The starting design is a nanobody (VHH) modelled against a cytidyltransferase-like domain-containing protein.

Target sequence: MKTVFVNGTFDILHPGHIELFRVARSLGDRVIVATDSDVKIKKDKGQTKPINDLCYRISMLESIKYIDAVHYFNDRKGLEDLIRVYTPDILLLGNDWENGDVVGKDIVKDVRFLPRVGDYSSSSIIKKILINNLD

Starting binder: QVQLVESGGGLVQAGGSLRLSCAASGRTSSIYLMGWFRQAPGKEREFVAVVKLSSGSTDYAHSVKGRFTISRDNAKNTVYLQMNSLKPEDTAVYYCAVYRLGEGESSKIYWGQGTQVTVSS

The predicted pose of the binder on its target:
């Protein structure tokens, strides 16, 4: 019985996110997802983000069949504390984080990175919407 | 600055029931999660159950799902763990934990001192 922990902003959900959660479910029988608060996203990405507020994002995530619980965090310490609460066996992240600062790396022994699925991203969706409405 | 008082532990025969309580006092205004953890001798602490205080949503470890029920009394900042169909492998010290998290605030985890549960075969 393994617990898998995944974190991210998950602002505009796309198939890459769903694959991440599907892989998490394949690795363990409990999947815990944590998402950044609106305040943290604004600090990290600027005042125009997130597109979808925290309540929206939690509601969307809680509807995904691969996920057992959804939480949020305001900062690095909050994310570390959630990881300590759940004591997960695996941290699963997107491949973009493989060389970055992974929160919880010192707490959880098994850290895994999922290869990118296609060219999906929240940013690419926003760009497509803007471009498609300019012509 | 959150104090936790656990109670309800004890000795019980296999198949029996116990009900644990945890009352939080002090700075309780931003409590996000309350829950229970346990630690058997020579083992690491493990997650048992949590409840999100805003929504009442619950989550359980697989090993206790269907046997244990977490519930809350928001007026008293108290959570309960109803433990039914107890097995010897449920023997452990049970800890209450509180995770405080307000909008824009740094988080803090508070732990109780623990209460012993012993299930005899």
């Amino acid at each position: 019985m393994k617990t898998v922990f995944v974190n991210g902003t998950f602002d505009i959900l796309h198939p890459g996110h769903i694959e991440l959660f599907r892989v998490a479910r394949s690795l363990g029988d409990r999947v815990i997802v944590a998402t950044d608060s609106d305040v943290k996203i604004k600090k990290d990405k600027g005042q125009t983000k997130p597109i979808n507020d925290l309540c929206y994002r939690i509601s969307m995530l809680e509807s995904i069949k691969y996920i057992d619980a959804v939480h949020y965090f305001n900062d690095r310490k909050g994310l570390e504390d959630l990881i300590r609460v759940y004591t997960p066996d695996i941290l699963l992240l997107g491949n973009d984080w493989e060389n970055g600062d992974v929160v919880g790396k010192d707490i959880v022994k098994d850290v895994r990175f999922l290869p990118r699925v296609g060219d999906y991203s929240s940013s690419s969706i926003i760009k497509k919407i803007l471009i498609n409405n300019l012509d | 600055q959150v104090q936790l008082v656990e109670s309800g532990g004890g000795l019980v025969q296999a198949g029996g029931s116990l009900r644990l309580s945890c009352a939080a006092s002090g700075r309780t205004s931003s409590i996000y999660l309350m829950g229970w953890f346990r630690q058997a001798p020579g083992k690491e602490r493990e997650f048992v159950a949590v409840v999100k205080l805003s929504s009442g949503s619950t989550d359980y470890a697989h090993s206790v799902k269907g046997r244990f029920t977490i519930s809350r009394d928001n007026a008293k900042n108290t959570v309960y763990l109803q433990m039914n169909s107890l097995k010897p492998e449920d023997t452990a010290v049970y800890y209450c934990a509180v995770y405080r998290l307000g909008e824009g605030e740094s988080s803090k985890i508070y732990w109780g001192q623990g209460t012993q549960v012993t299930v005899s075969s």

Numbering runs sequentially along each chain, with no antibody scheme. All structures and binding effects here come from computation, and none is an experimental finding.

The binder's CDR1 residues Tyr32 and Leu33 lie against a target strand at His71. In CDR2, Lys52 and Asp59 form salt bridges with the target's Glu62 and Arg30, respectively. CDR3 follows the target's Asn74–Asp75 loop onto the helix carrying Asp81, Leu82 and Val85, while framework residues Phe37 and Phe47 cover the end of that helix. Each variant is built on the best design so far, the incumbent, and compared with it.

## Variant 1: S107R

With S107R, the predicted association with the target deteriorates sharply. In CDR3, Ser107 hydrogen-bonds to the target's Lys77, Asp81 and the backbone of Gly78. The variant has no reliable pose. Arginine could in principle pair with Asp81, but is probably too long for this close approach to the helix. The starting design stays.

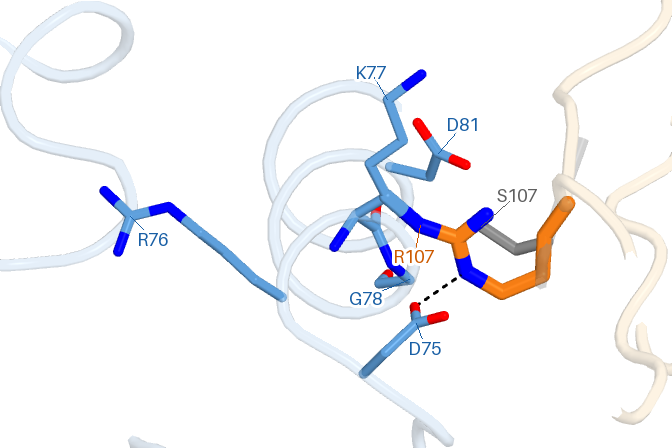
S107R beside target Lys77, Gly78 and Asp81, with the old side chain gray, the new one orange and target residues blue. These views use one predicted model apiece and draw its polar contacts as dashes; only those that persist from model to model count as bonds in the text.

## Variant 2: Y32A+L33M

If the binder is edited by Y32A+L33M, it is expected to bind far less strongly. Tyr32 hydrogen-bonds to the target's His71 and rests against both it and Tyr72, while Leu33 also touches His71. The variant cannot be placed with confidence. Losing the aromatic ring is a plausible cause, though methionine may contribute. Neither change is kept.

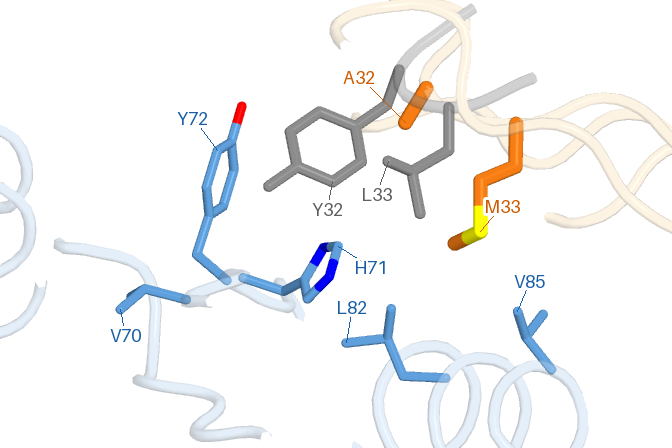
Y32A+L33M with target His71 and Tyr72.

## Variant 3: V50P+S107A

V50P+S107A likely makes a much looser binder than the incumbent. Val50 in CDR2 only grazes the target's Tyr86, but proline could distort the binder's backbone there. Alanine removes the hydroxyl that Ser107 offers to Gly78 and Asp81 on the target helix. No dependable pose emerges, either change could be responsible, and both are dropped.

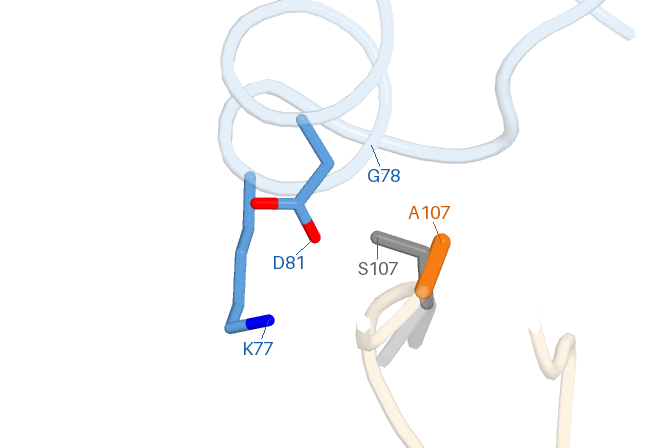
S107A near target Lys77, Gly78 and Asp81, with the variant overlaid on the earlier pose.

## Variant 4: L101Q

Here L101Q raises predicted binding. Leu101 in CDR3 leans against the target's Tyr72 and Asn74. Glutamine keeps the Tyr72 contact and adds a hydrogen bond to that residue's backbone. An amide probably suits this site because it can satisfy a backbone polar group that leucine cannot. This variant becomes the incumbent.

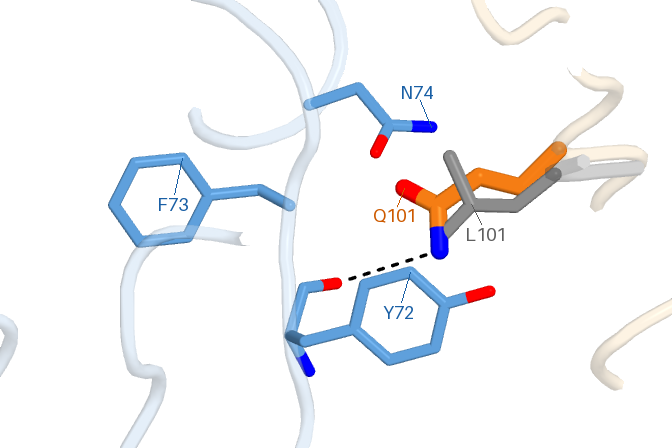
L101Q beside target Tyr72, Phe73 and Asn74.

## Variant 5: Y99I+I109L

Y99I+I109L appears beneficial to binding in the model. Ile99 gives up the tyrosine's hydrogen bond to the target's Gly78 backbone, but retains contact with Asp81 and Leu82 and reaches Val85. Leu109 sits against Asp81 as isoleucine did. Elsewhere, the binder's Lys52 gains contact with His71, and Gln101 gains a hydrogen bond from its own backbone to Tyr72. Aliphatic side chains may fit this helix face better, though the credit cannot be divided. Both changes are carried forward.

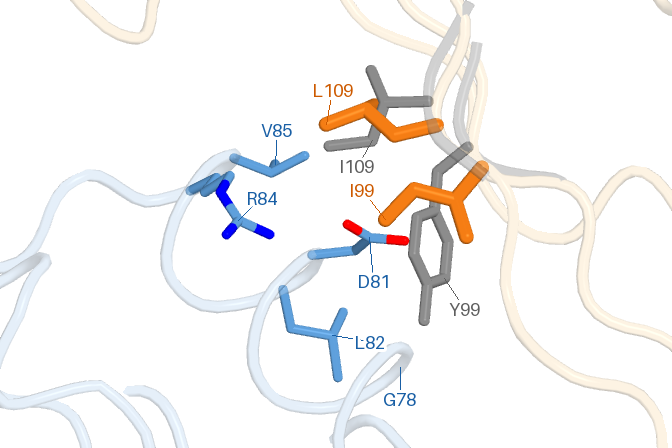
Y99I+I109L with target Asp81, Leu82 and Val85.

## Variant 6: S29D+S57I

Here's what S29D+S57I does to this binder: it leaves predicted affinity about unchanged. Position 29 in CDR1 has no lasting contact with either side chain, and Ile57 in CDR2 only brushes the target's Glu62. Binder residues Phe47, Val50 and Ile99 lose contact with Arg30, Tyr86 and Leu82, respectively, at no evident net cost. The incumbent stays.

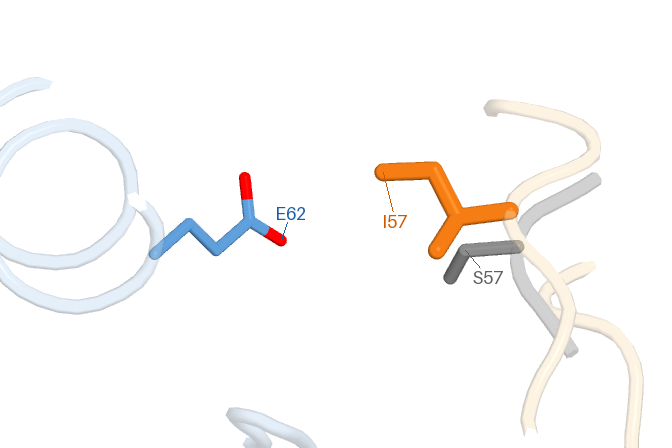
S57I near target Glu62.

## Variant 7: Y32R+D59M

With Y32R+D59M, the modelled association weakens greatly. Arginine replaces the ring lying against the target's His71 and Tyr72, and neutral methionine cannot reproduce Asp59's salt bridge to Arg30. The variant finds no convincing pose. Either loss might account for that, and the pair is discarded.

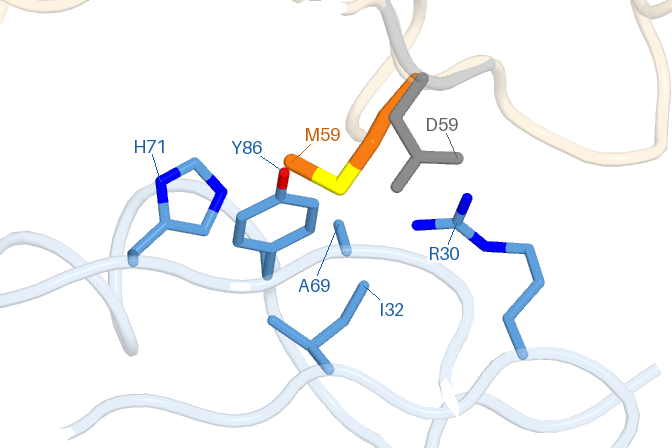
D59M near target Arg30, Ala69 and Tyr86, with the variant overlaid on the earlier pose.

## Variant 8: G102R+L109D

Edited by G102R+L109D, the binder is predicted to bind less strongly. Arg102 preserves the glycine's backbone hydrogen bond to the target's Asn74. Asp109, however, replaces leucine's contact with Asp81 by a nearby like charge. The binder's Glu103 also picks up contacts with the target's Ser37 and Asp38, which brings more acidic groups together. Repulsion is a reasonable explanation, and neither change is retained.

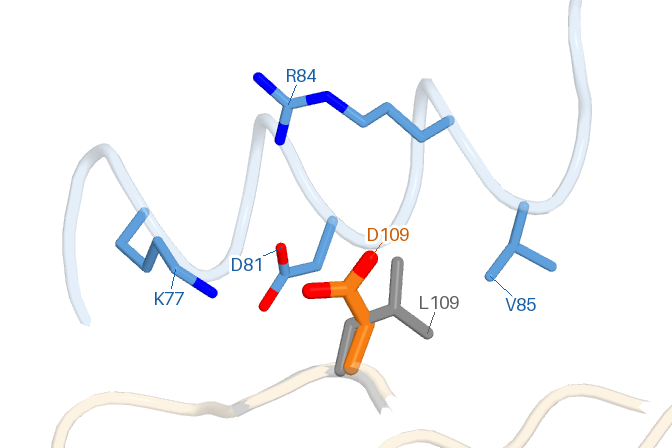
L109D with target Lys77, Asp81, Arg84 and Val85.

## Variant 9: Y32F+S106V

Y32F+S106V likely leaves the binder far looser than the incumbent. Both changes remove a hydroxyl: Tyr32 hydrogen-bonds to the target's His71, and Ser106 in CDR3 to Asp75. The variant has no trustworthy pose. A ring alone may be insufficient at position 32, but the accompanying valine leaves that open. The incumbent stands.

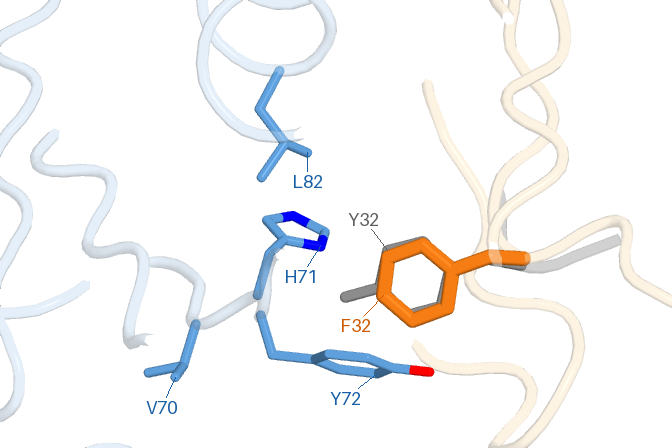
Y32F beside target His71 and Tyr72.

## Variant 10: L33G+S107G

Here L33G+S107G lowers predicted binding steeply, and the binder adopts a different pose. Leu33's contact with the target's His71 gives way to a faint touch between Gly33 and Val85. Gly107 makes a backbone-to-backbone hydrogen bond with Val70, in place of serine's bonds to Lys77 and Asp81. The original side chains may help fix the binder's orientation. Both are left as they were.

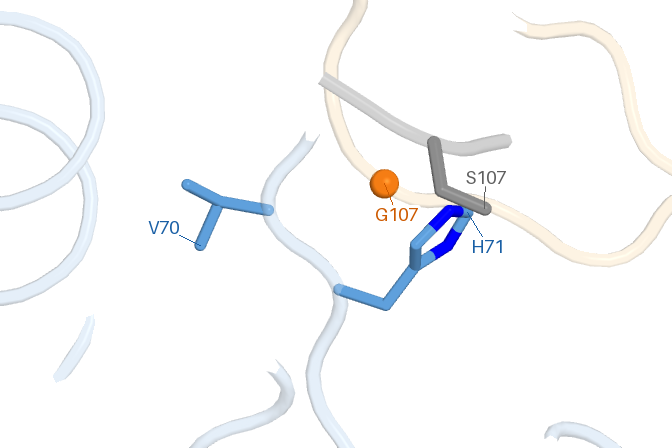
S107G near target Val70 and His71, with the old binder overlaid on the new pose.

## Variant 11: L53W+G102P

L53W+G102P appears to benefit computed binding. Position 53 in CDR2 has no persistent target contact before or after. Pro102 loses the glycine's backbone hydrogen bond to the target's Asn74 and only skims that residue.

Nearby, Gln101's backbone bond shifts from Tyr72 to Asn74, Tyr32 gains a hydrogen bond to the Tyr72 backbone, and Ser107's backbone bonds to Asp75. The binder's Phe47 and Val50 lose contact with Arg30 and Tyr86. Proline may stiffen CDR3 in a favorable shape, but a contribution from tryptophan cannot be excluded. The pair enters the incumbent.

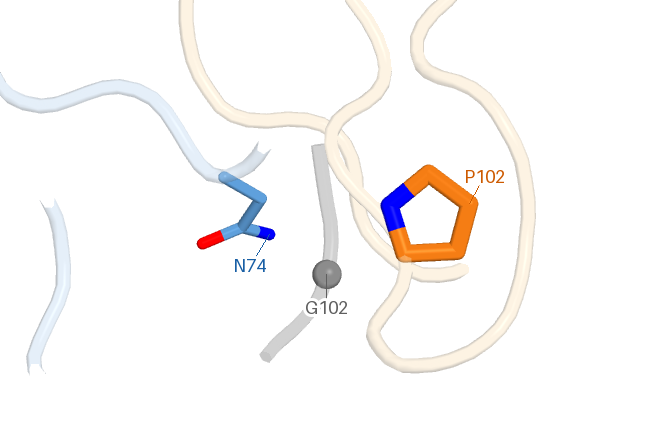
G102P beside target Asn74.

## Variant 12: Y32D

Here's what Y32D does: it greatly lowers predicted affinity. Tyr32 lies against the target's His71 and Tyr72 and hydrogen-bonds to both, whereas aspartate makes only glancing contact with Tyr72 and Leu82. Made alone, this change ties the loss to position 32, where a short, charged side chain presumably cannot replace tyrosine's reach and surface. Tyrosine stays.

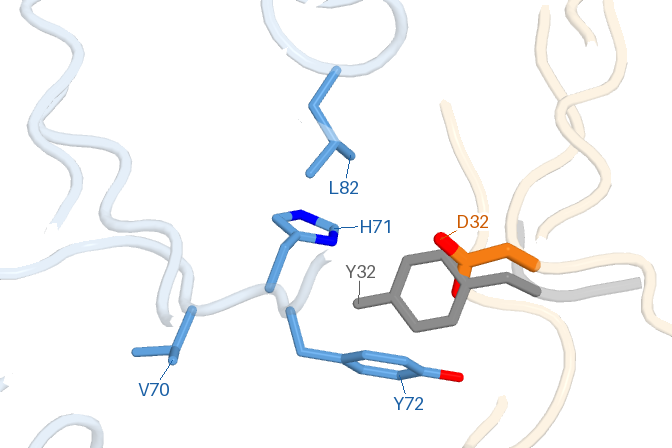
Y32D with target His71, Tyr72 and Leu82.

## Variant 13: E103R+L109D

With E103R+L109D, the association seems to deteriorate severely in the model. Arg103 loses glutamate's marginal contacts with the target's Val39 and Asn74. Asp109 loses leucine's contacts with Asp81 and Val85, along with its backbone hydrogen bond to Asp81. Hydrogen bonds from the binder's Tyr60 to Arg30 and Ser107 to Asp75 also go, although Phe47 regains Arg30. As in variant 8, an acid near Asp81 is suspect, but it is not tested alone. Neither change is adopted.

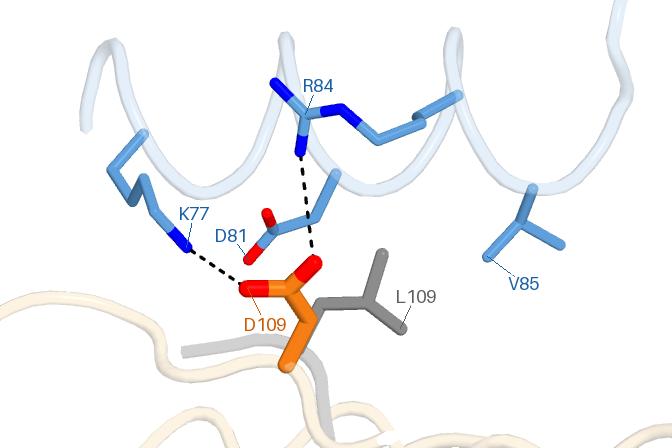
L109D near target Asp81, Arg84 and Val85.

## Variant 14: D59P+E105Q

If edited by D59P+E105Q, the binder is expected to bind much less strongly. In the incumbent, Asp59 forms a salt bridge with the target's Arg30, touches Ala69 and hydrogen-bonds to Tyr86, while Glu105 has only slight contact with Asp75. The variant's placement is uncertain. Proline is the likelier cause, since it removes the carboxylate and constrains the backbone. The incumbent is unchanged.

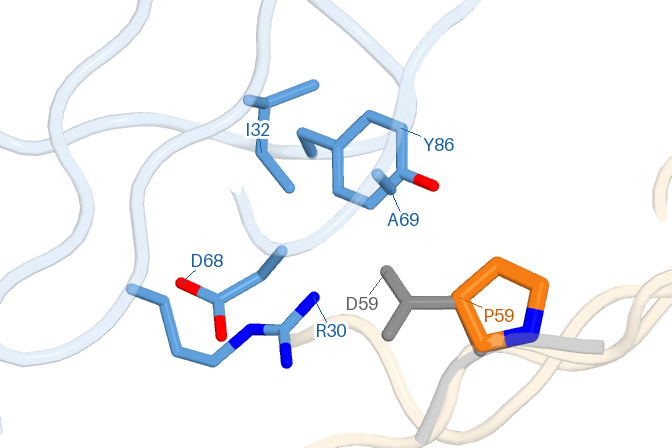
D59P near target Arg30, Ala69 and Tyr86, with the variant overlaid on the earlier pose.

## Variant 15: Y32G+D59N

Y32G+D59N likely makes a far looser binder. Glycine removes the whole side chain facing the target's His71 and Tyr72, and asparagine keeps Asp59's shape without the charge that pairs with Arg30. No reliable pose is found. Because losing tyrosine could be enough, this says little about asparagine itself. Both changes are set aside.

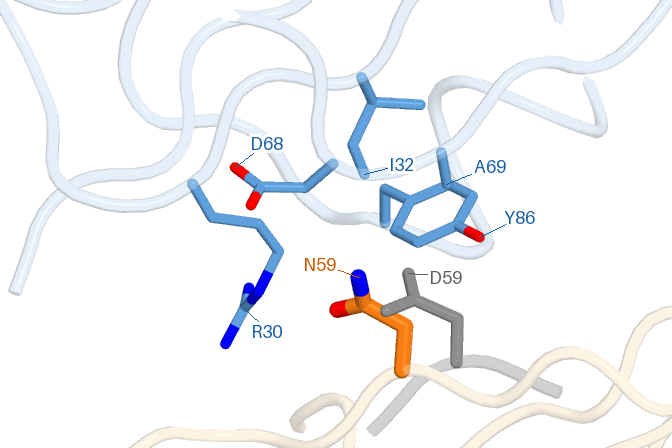
D59N with target Arg30, Ala69 and Tyr86.

## Variant 16: G104D

Here G104D keeps predicted binding roughly steady. Neither glycine nor aspartate at this CDR3 position holds a contact with the target, which probably explains the tolerance. The binder's Pro102 gains a backbone hydrogen bond to Asn74 without a clear benefit. The incumbent stays.

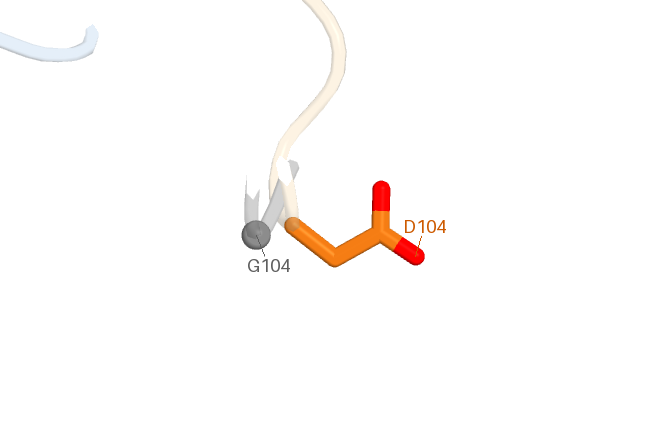
G104D, with no target residue close enough to be drawn.

## The final design

The best design is variant 11, carrying L53W+Y99I+L101Q+G102P+I109L. It is predicted to bind far better than the start, with a confidently modelled interface.

Final binder: QVQLVESGGGLVQAGGSLRLSCAASGRTSSIYLMGWFRQAPGKEREFVAVVKWSSGSTDYAHSVKGRFTISRDNAKNTVYLQMNSLKPEDTAVYYCAVIRQPEGESSKLYWGQGTQVTVSS

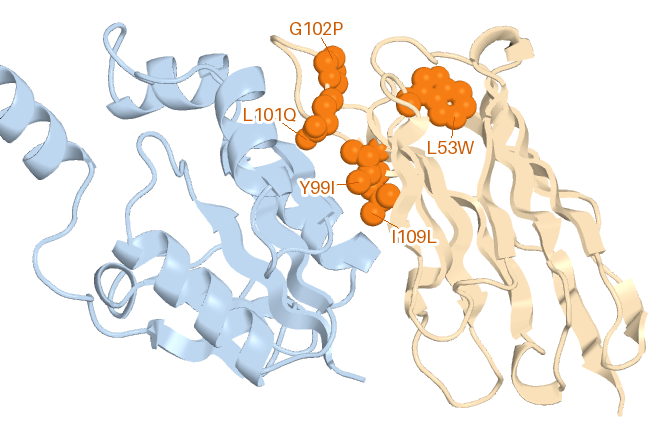
The final complex, with the target pale blue, the binder pale orange and side chains that differ from the start as orange spheres.

## What the target wants

Along the target's His71–Tyr72 strand, the predictions favor tyrosine at binder position 32, offering both a ring and a hydroxyl, with Leu33 beside it and glutamine at 101 to bond with the backbone. On the helix around Asp81, Leu82 and Val85, they favor aliphatic side chains, Ile99 and Leu109. Near the target's Asp75 and Lys77, they favor a small, polar serine at 107. Pro102 and Trp53 are supported only as a pair.

The favored design also keeps Asp59 opposite the target's Arg30, although Asp59 is never changed alone. Lys52's salt bridge to Glu62 and the framework contacts of Phe37, Phe47, Tyr60 and His62 are present but untested.

The predictions argue against replacing Tyr32 or Ser107 and, less directly, against removing the charge at 59 or placing an acid at 109. Binder positions 29, 57 and 104 tolerate the changes tried but show no gain from them.